# Editing a nanobody against a cupin domain-containing protein

The target is a cupin domain-containing protein from Gammaproteobacteria.

Target sequence: MKYSSELFLKGSEQERVKVDEGMFRQNLGFNDKLMLCRVNFETGSIGYTHAHPHSQVAYVESGAFDFTIGSETKRLVAGDCAYIPPNEQHGAVCIEAGVLLDIFSPVREDFLEDEDS

Starting nanobody (both chains are numbered sequentially): EVQLVESGGGLVQPGGSLRLSCAASGRTDSIKYMAWFRQAPGQEREFVAGILRESGENLYADSVRGRFTNSRDNSKNTLYLQMNSLRAEDTAVYYCAAYAVEVDDSTGRPIFKYYWGQGTLVTVSS

In silico complex, binder last:
């Protein structure tokens, strides 16, 4: 196992890394097989421009998002989620400032290598 | 692919008005969202206003709400930004951006693209 987080993480202590305009990511619990990230979005920001081989669930903790997977777009609000299969193009527009919880399997190694910016 | 051309920037006194335009050309039916961002000297680029192409729903940054208004022409391919009650802190380069879902010619699958214009300078000075 190459990657592993601490067993207990306090969200308030995790570094916010800017990943694009109006988007800040915190890496939370992970090992080689899974990863949880928390992403803060400002209104009008745009997330996700590429496909990846990881399976992903994006859960809306707060706010509102127009989430596009392939050619289909849905408005998601707190309590809703999107399942993104491997290698499926996806993106989101933040409609109301909020938070996504992103779950990946396996781990997003690129998030661990790119923490400086 | 999409091309964005901005116009309408200039010098204006505080309290004045300007109207910016952003004309989109190319695969414009692939556009899902168009927006204005701005960048002042020494600052990070920030969201100003946006419009969802299908619904026509407008989004505004809190700093400009009530002063700036989006609109568009009948084709939905030209985005306007009416800027009223301008202040010194509105001085910036204003960029048009578009978020599009295109078809990748090599795979036949959707691909997501983000396009930027070259920017137009707005100076608010007494």
């Amino acid at each position: 196992m190459k990657y592993s987080s601490e067993l207990f993480l306090k969200g308030s202590e995790q570094e916010r890394v800017k990943v694009d305009e109006g988007m800040f990511r915190q890496n939370l619990g992970f090992n080689d097989k899974l990863m949880l990230c928390r992403v803060n979005f400002e209104t009008g920001s745009i997330g996700y421009t590429h496909a990846h081989p990881h399976s992903q669930v994006a859960y809306v903790e707060s706010g509102a998002f127009d989430f596009t997977i392939g050619s289909e777009t849905k408005r998601l609000v707190a309590g809703d989620c999107a399942y993104i299969p491997p290698n499926e193009q996806h993106g989101a527009v933040c409609i109301e400032a909020g938070v996504l919880l992103d779950i990946f399997s396996p781990v997003r190694e690129d998030f661990l290598e790119d923490e400086d910016s | 692919e999409v091309q964005l051309v901005e116009s309408g920037g200039g010098l204006v006194q505080p309290g004045g008005s300007l109207r910016l335009s952003c004309a989109a050309s190319g695969r414009t039916d692939s556009i899902k969202y168009m927006a204005w961002f701005r960048q002042a000297p020494g600052q990070e680029r920030e969201f100003v206003a946006g419009i969802l192409r299908e619904s026509g729903e407008n989004l505004y940054a809190d700093s400009v709400r009530g002063r700036f208004t989006n609109s568009r022409d009948n084709s939905k391919n030209t985005l306007y930004l009416q800027m009223n009650s301008l202040r010194a802190e509105d001085t910036a380069v204003y960029y048009c951006a578009a978020y599009a879902v295109e078809v990748d010619d090599s795979t036949g699958r959707p691909i997501f693209k983000y396009y930027w214009g070259q920017g137009t300078l707005v100076t608010v000075s007494s």

All structures and binding effects described here come from computed models of the complex, not from measurements.

## The CDR loops and the target's strands

Round 1 puts phenylalanine in place of the binder's Leu52, in CDR2, and predicted affinity falls sharply. The leucine rests against target Ile95, whereas the variant cannot be placed reliably on the target. Both side chains are hydrophobic, so the ring may simply be too bulky or rigid here. The starting design remains the baseline, the best so far.

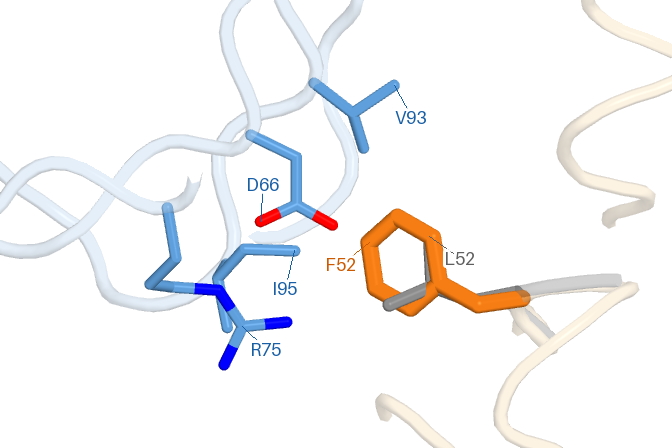
Phenylalanine in place of Leu52, overlaid on the earlier pose near target Arg75 and Ile95, with the old side chain gray, the new one orange and target residues blue. Each close-up shows one of several predicted models, with close polar atoms joined by dashes; a bond that most other predictions lack is treated as absent in the text.

Round 2 tries leucine in place of Tyr114, in CDR3, and is expected to help greatly. The tyrosine lies against target Ile46, while leucine only grazes Ile46 and Tyr48. Elsewhere, binder Pro110 gains contact with target Ser71. Removing the ring may let the loop settle better, though the contacts hardly explain so large a gain. This becomes the baseline.

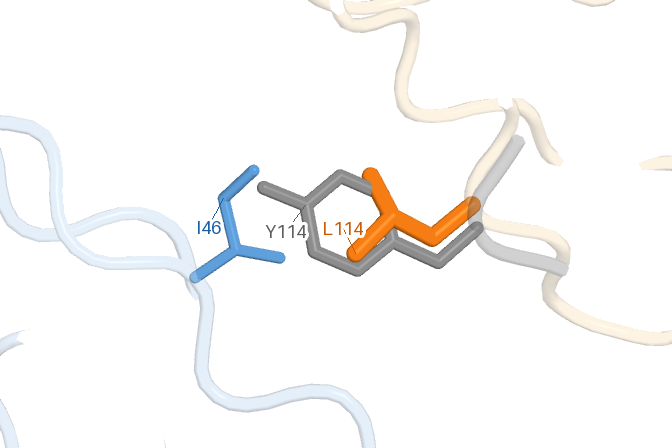
Leucine in place of Tyr114, beside target Ile46.

In round 3, leucine in place of Tyr33, in CDR1, ranks worse. Tyrosine covers target Gly44, Ile46 and Val93 and hydrogen-bonds to the Gly44 backbone. Leucine keeps the hydrophobic contacts with Ile46 and Val93 but loses Gly44, probably because it is shorter and has no hydroxyl. The Pro110 contact with target Ser71 also disappears, as does a salt bridge from binder Arg109 to target Glu88. Tyr33 stays.

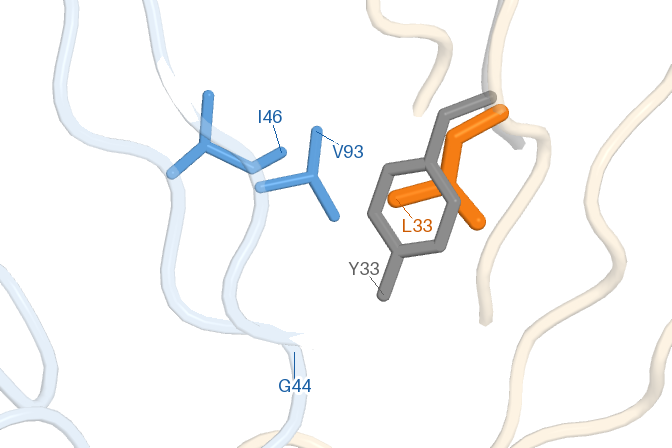
Leucine in place of Tyr33, with target Gly44, Ile46 and Val93.

Round 4 places proline in place of Glu57, in CDR2, and is predicted to be highly damaging. Glutamate forms a salt bridge with target Arg75, which the uncharged proline scarcely reaches. Losing that pairing is the likely cost, and proline may also constrain the backbone. The edit is dropped.

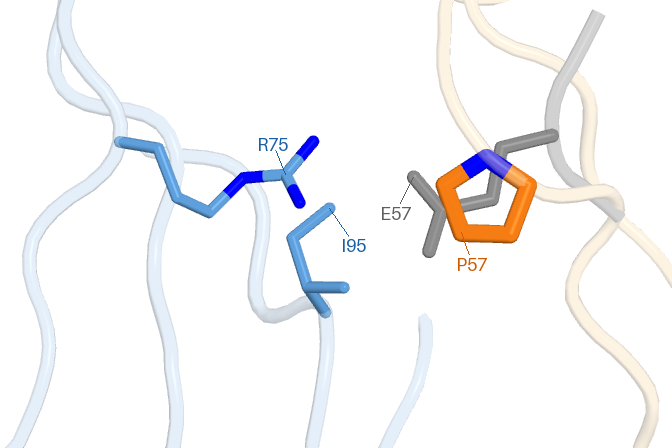
Proline in place of Glu57, near target Arg75 and Ile95.

## The surface around target Ile46 and Tyr48

Round 5 combines glutamate in place of Tyr33, aspartate in place of Glu57, tyrosine in place of Phe112 and asparagine in place of Lys113. It ranks far worse, with no dependable binding arrangement. In the baseline, CDR3's Phe112 touches target Tyr48, Thr68, Gln89, His90 and Gly91, and its backbone hydrogen-bonds to Tyr48. A charge beside target Ile46, a shorter reach toward Arg75 or the added hydroxyl at 112 could each be responsible. None of the edits is kept.

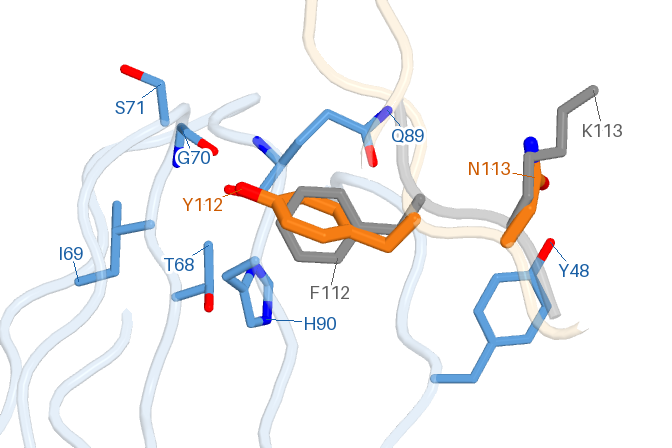
Tyrosine in place of Phe112 and asparagine in place of Lys113, overlaid on the earlier pose near target Tyr48, Thr68 and His90.

Round 6 pairs phenylalanine in place of Tyr99 with asparagine in place of Lys113, both in CDR3, and predicted affinity rises. The ring at 99 keeps target Ile46 and trades Val93 for Tyr48, while residue 113 only brushes Tyr48 before and after. Shedding a hydroxyl may suit this hydrophobic patch, but the two edits cannot be separated. Both enter the baseline.

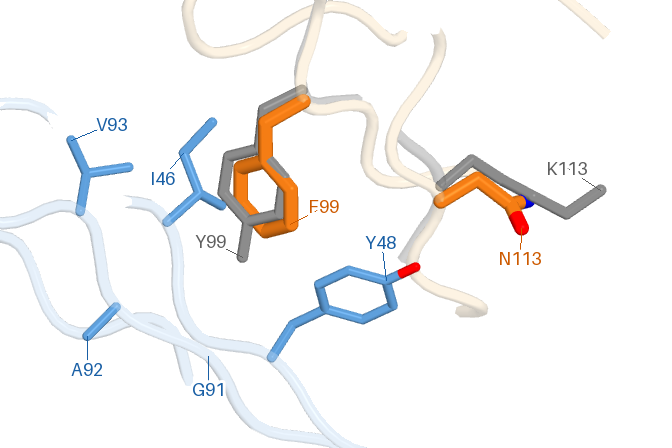
Phenylalanine in place of Tyr99 and asparagine in place of Lys113, with target Ile46, Tyr48 and Val93.

Round 7, with leucine in place of both Phe99 and Phe112, is predicted to be roughly neutral. Leu99 holds target Ile46 but lets go of Tyr48. Leu112 loses target Gly91, keeps the ring's other partners and makes a backbone hydrogen bond to Tyr48. Binder Phe37 now meets target Ile46, and binder Val101 meets Ser71, perhaps offsetting the losses. Neither position seems to require a ring, but the baseline is unchanged.

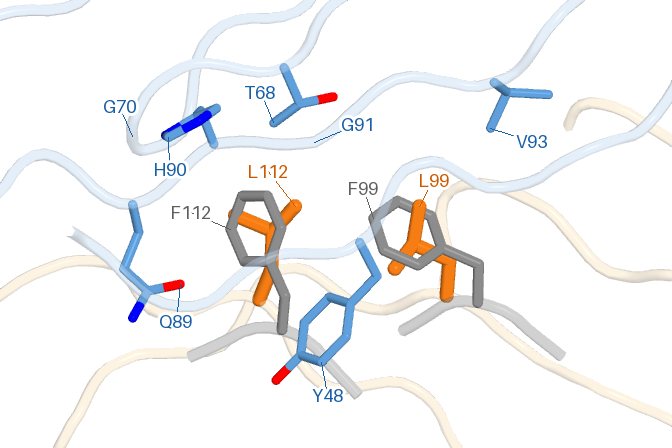
Leucine in place of Phe112 and Phe99, near target Tyr48, Thr68, His90 and Val93.

Round 8 introduces arginine in place of Tyr33 and valine in place of Phe99, and is expected to hurt badly. No trustworthy pose emerges. Both original rings lie against target Ile46, so a charge at one position and a small side chain at the other plausibly leave this hydrophobic surface poorly covered. Both rings are retained.

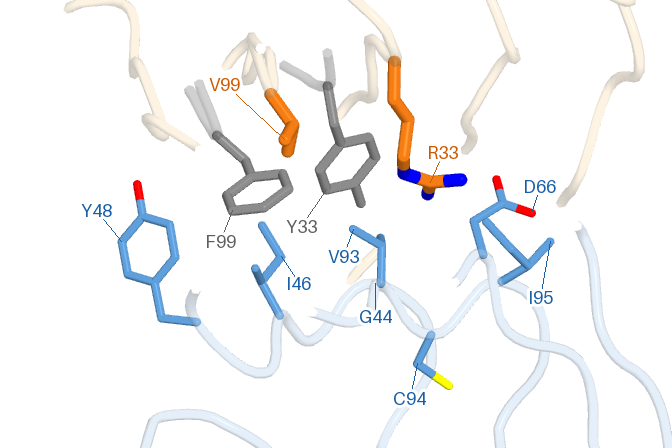
Arginine in place of Tyr33 and valine in place of Phe99, with target Gly44, Ile46, Tyr48 and Val93.

## The target's Gly70 loop and its surroundings

In round 9, valine in place of Tyr33 and arginine in place of Pro110 are predicted to be strongly deleterious. The complex is too uncertain to read new contacts from. Valine presumably cannot reach the target's Gly44 backbone, and arginine replaces a compact CDR3 ring against target Gly70 with a long, flexible, charged chain. The variant is set aside.

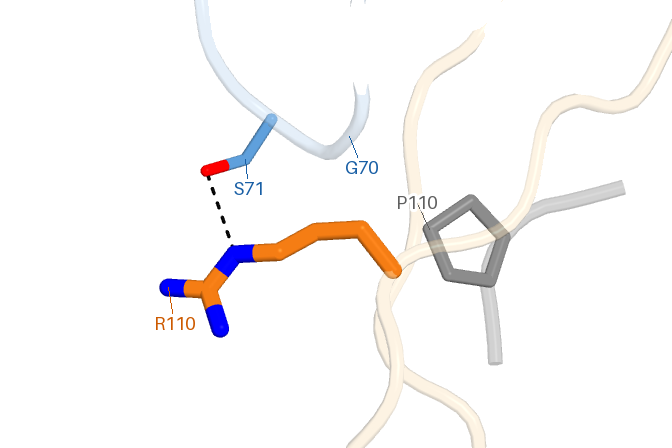
Arginine in place of Pro110, beside target Gly70 and Ser71.

Round 10 brings tryptophan in place of Tyr33, phenylalanine in place of Leu59, threonine in place of Pro110 and isoleucine in place of Phe112. Predicted affinity falls steeply, although many contacts survive. CDR2's Phe59 still touches target Ile95, Thr110 still meets Gly70, and binder Leu114 gains Ile46. However, Trp33 loses target Gly44 and its hydrogen bond, Ile112 loses Gly91, and binder Leu52 leaves Ile95, perhaps crowded by the new ring at 59. No single edit can be blamed, and the baseline stands.

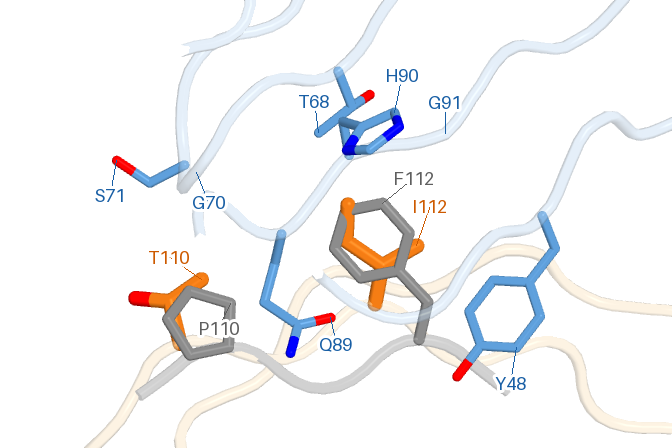
Isoleucine in place of Phe112 and threonine in place of Pro110, with target Tyr48, Thr68, Gly70 and His90.

Round 11 tests glutamate in place of Pro110 and aspartate in place of Leu114, and ranks much worse. Glu110 remains against target Gly70. Asp114 keeps leucine's contact with target Tyr48 and adds a hydrogen bond to it, but sits near the target's like-charged Asp20. Repulsion, the cost of stripping water from acidic groups or the loss of proline's rigidity may outweigh that bond. Neither edit is adopted.

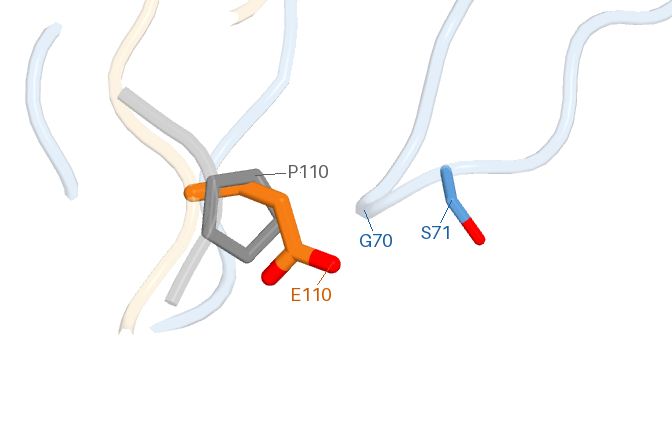
Glutamate in place of Pro110, beside target Gly70 and Ser71.

Round 12 uses glutamine in place of Tyr33, tyrosine in place of Leu52, aspartate in place of Asn113 and isoleucine in place of Leu114. The set is predicted to be very damaging, and the nanobody docks differently. Gln33 and Tyr52 move to target His50, hydrogen-bonding to the target's Ala51 backbone and Arg108 respectively. Ile114 shifts from target Tyr48 to Gln89, and Asp113 has no stable partner. These new contacts apparently cannot replace the original ones, and the baseline is kept.

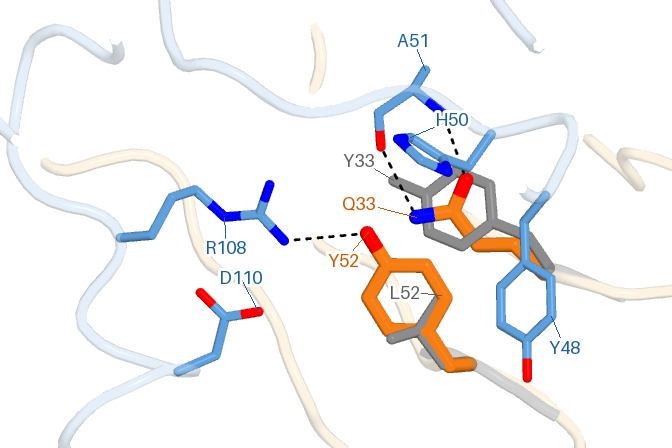
Glutamine in place of Tyr33 and tyrosine in place of Leu52, with the old binder overlaid on the new pose near target His50, Ala51 and Arg108.

## The interface rim and neighboring contacts

In round 13, valine in place of Ile111 is predicted to be tolerated, ranking about level with the baseline. Neither side chain makes lasting contact with the target from this CDR3 position, which probably explains why one methyl group matters so little. Ile111 stays.

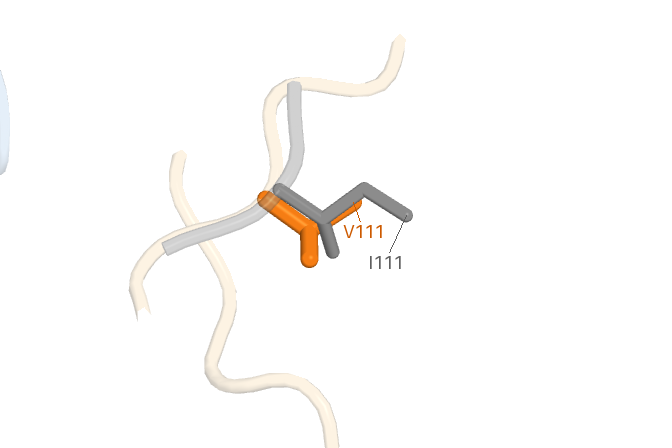
Valine in place of Ile111, with no target residue near enough to be drawn.

Round 14 combines leucine in place of Lys32, phenylalanine in place of Tyr33, tryptophan in place of Arg53 and tyrosine in place of Phe99, and is expected to hurt. CDR1's Leu32 just reaches target Thr68, position 53 in CDR2 stays clear of the target, and Tyr99 adds target Val93. Phe33 keeps target Ile46 and Val93 but, lacking the hydroxyl, loses Gly44 and the hydrogen bond. That echoes round 3, though the other edits may contribute. All are discarded.

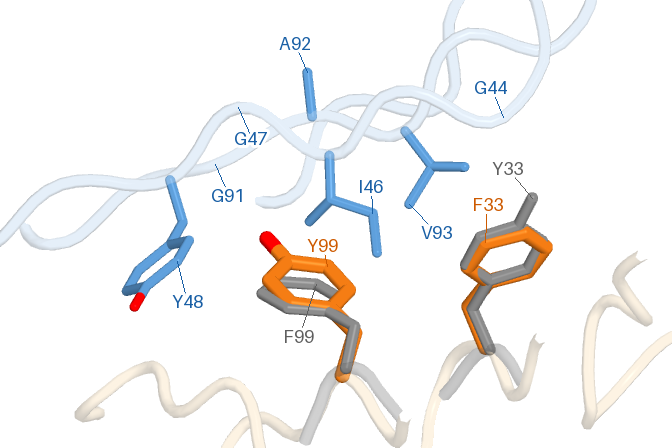
Tyrosine in place of Phe99 and phenylalanine in place of Tyr33, with target Gly44, Ile46, Tyr48 and Val93.

Round 15 has leucine in place of Lys32, alanine in place of Glu54, asparagine in place of Val101 and leucine in place of Phe112. The combination is predicted to be advantageous. In CDR3, Val101 only skims target Thr68 and Gly70, whereas Asn101 hydrogen-bonds to the Gly70 backbone. Leu112 keeps target Tyr48, Thr68 and His90 while giving up Gln89 and Gly91. Leu32 lightly touches target Thr68 and Thr73, and position 54 in CDR2 remains out of contact. Binder Phe99 also gains target Val93, and binder Ile111 gains His50. The new hydrogen bond is a plausible contributor, but no edit is isolated. All four join the baseline.

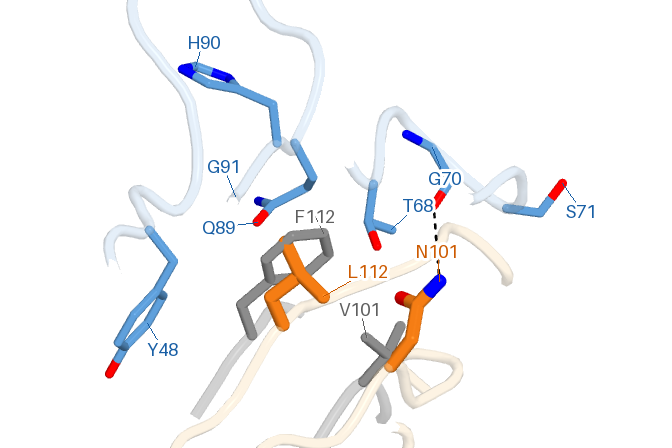
Leucine in place of Phe112 and asparagine in place of Val101, with target Tyr48, Thr68, Gly70 and His90.

Round 16 tries phenylalanine in place of Leu52 with glycine in place of Phe99, and predicted affinity falls heavily. The model finds no convincing pose. Phe52 alone had this effect in round 1, and glycine also removes the side chain covering target Ile46, Tyr48 and Val93. The baseline holds.

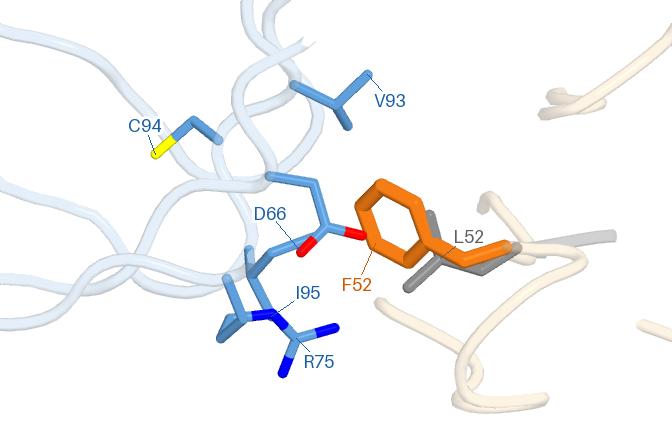
Phenylalanine in place of Leu52, overlaid on the earlier pose near target Arg75, Val93 and Ile95.

## The whole interface

The best design comes from round 15. It ranks far better than the start and has a confidently predicted interface, carrying the edits Leu32, Ala54, Phe99, Asn101, Leu112, Asn113 and Leu114.

Final sequence: EVQLVESGGGLVQPGGSLRLSCAASGRTDSILYMAWFRQAPGQEREFVAGILRASGENLYADSVRGRFTNSRDNSKNTLYLQMNSLRAEDTAVYYCAAFANEVDDSTGRPILNLYWGQGTLVTVSS

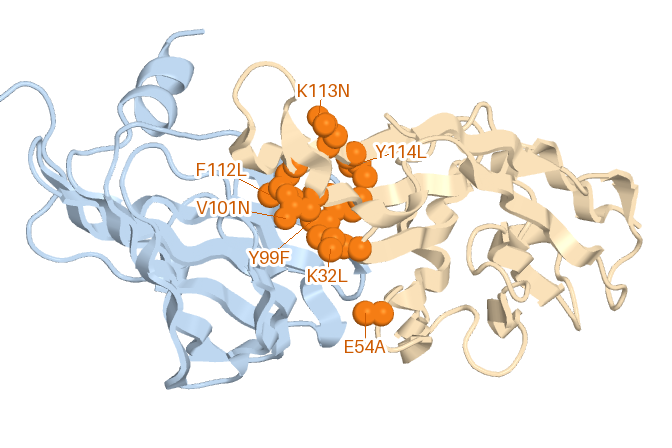
The final complex, with the target pale blue, the binder pale orange and the side chains that differ from the start as orange spheres.

The predictions favor hydrophobic cover for target Ile46, Tyr48, Val93 and Ile95, edged with polar contacts. At binder position 33 they favor tyrosine, which both covers this surface and bonds to the target's Gly44 backbone; every variant that replaces it ranks worse. They favor leucine at 52 and 59 against target Ile95, and glutamate at 57 opposite Arg75.

In CDR3, the preferred pattern is a sizeable hydrophobic residue at 99, leucine or phenylalanine at 112, and leucine rather than tyrosine at 114. Asn101 and Pro110 suit the target's Gly70 loop, though neither is tested alone. The unedited framework also contributes: Phe37 meets target Ile46, Phe47 meets Thr43 and Gly44, Arg45 lies against Glu21, and Glu44 pairs with Lys18.

The predictions argue against a ring at 52 and proline at 57. On weaker evidence, from combined edits, they also disfavor very small residues at 99 and charges at 33, 110 or 114.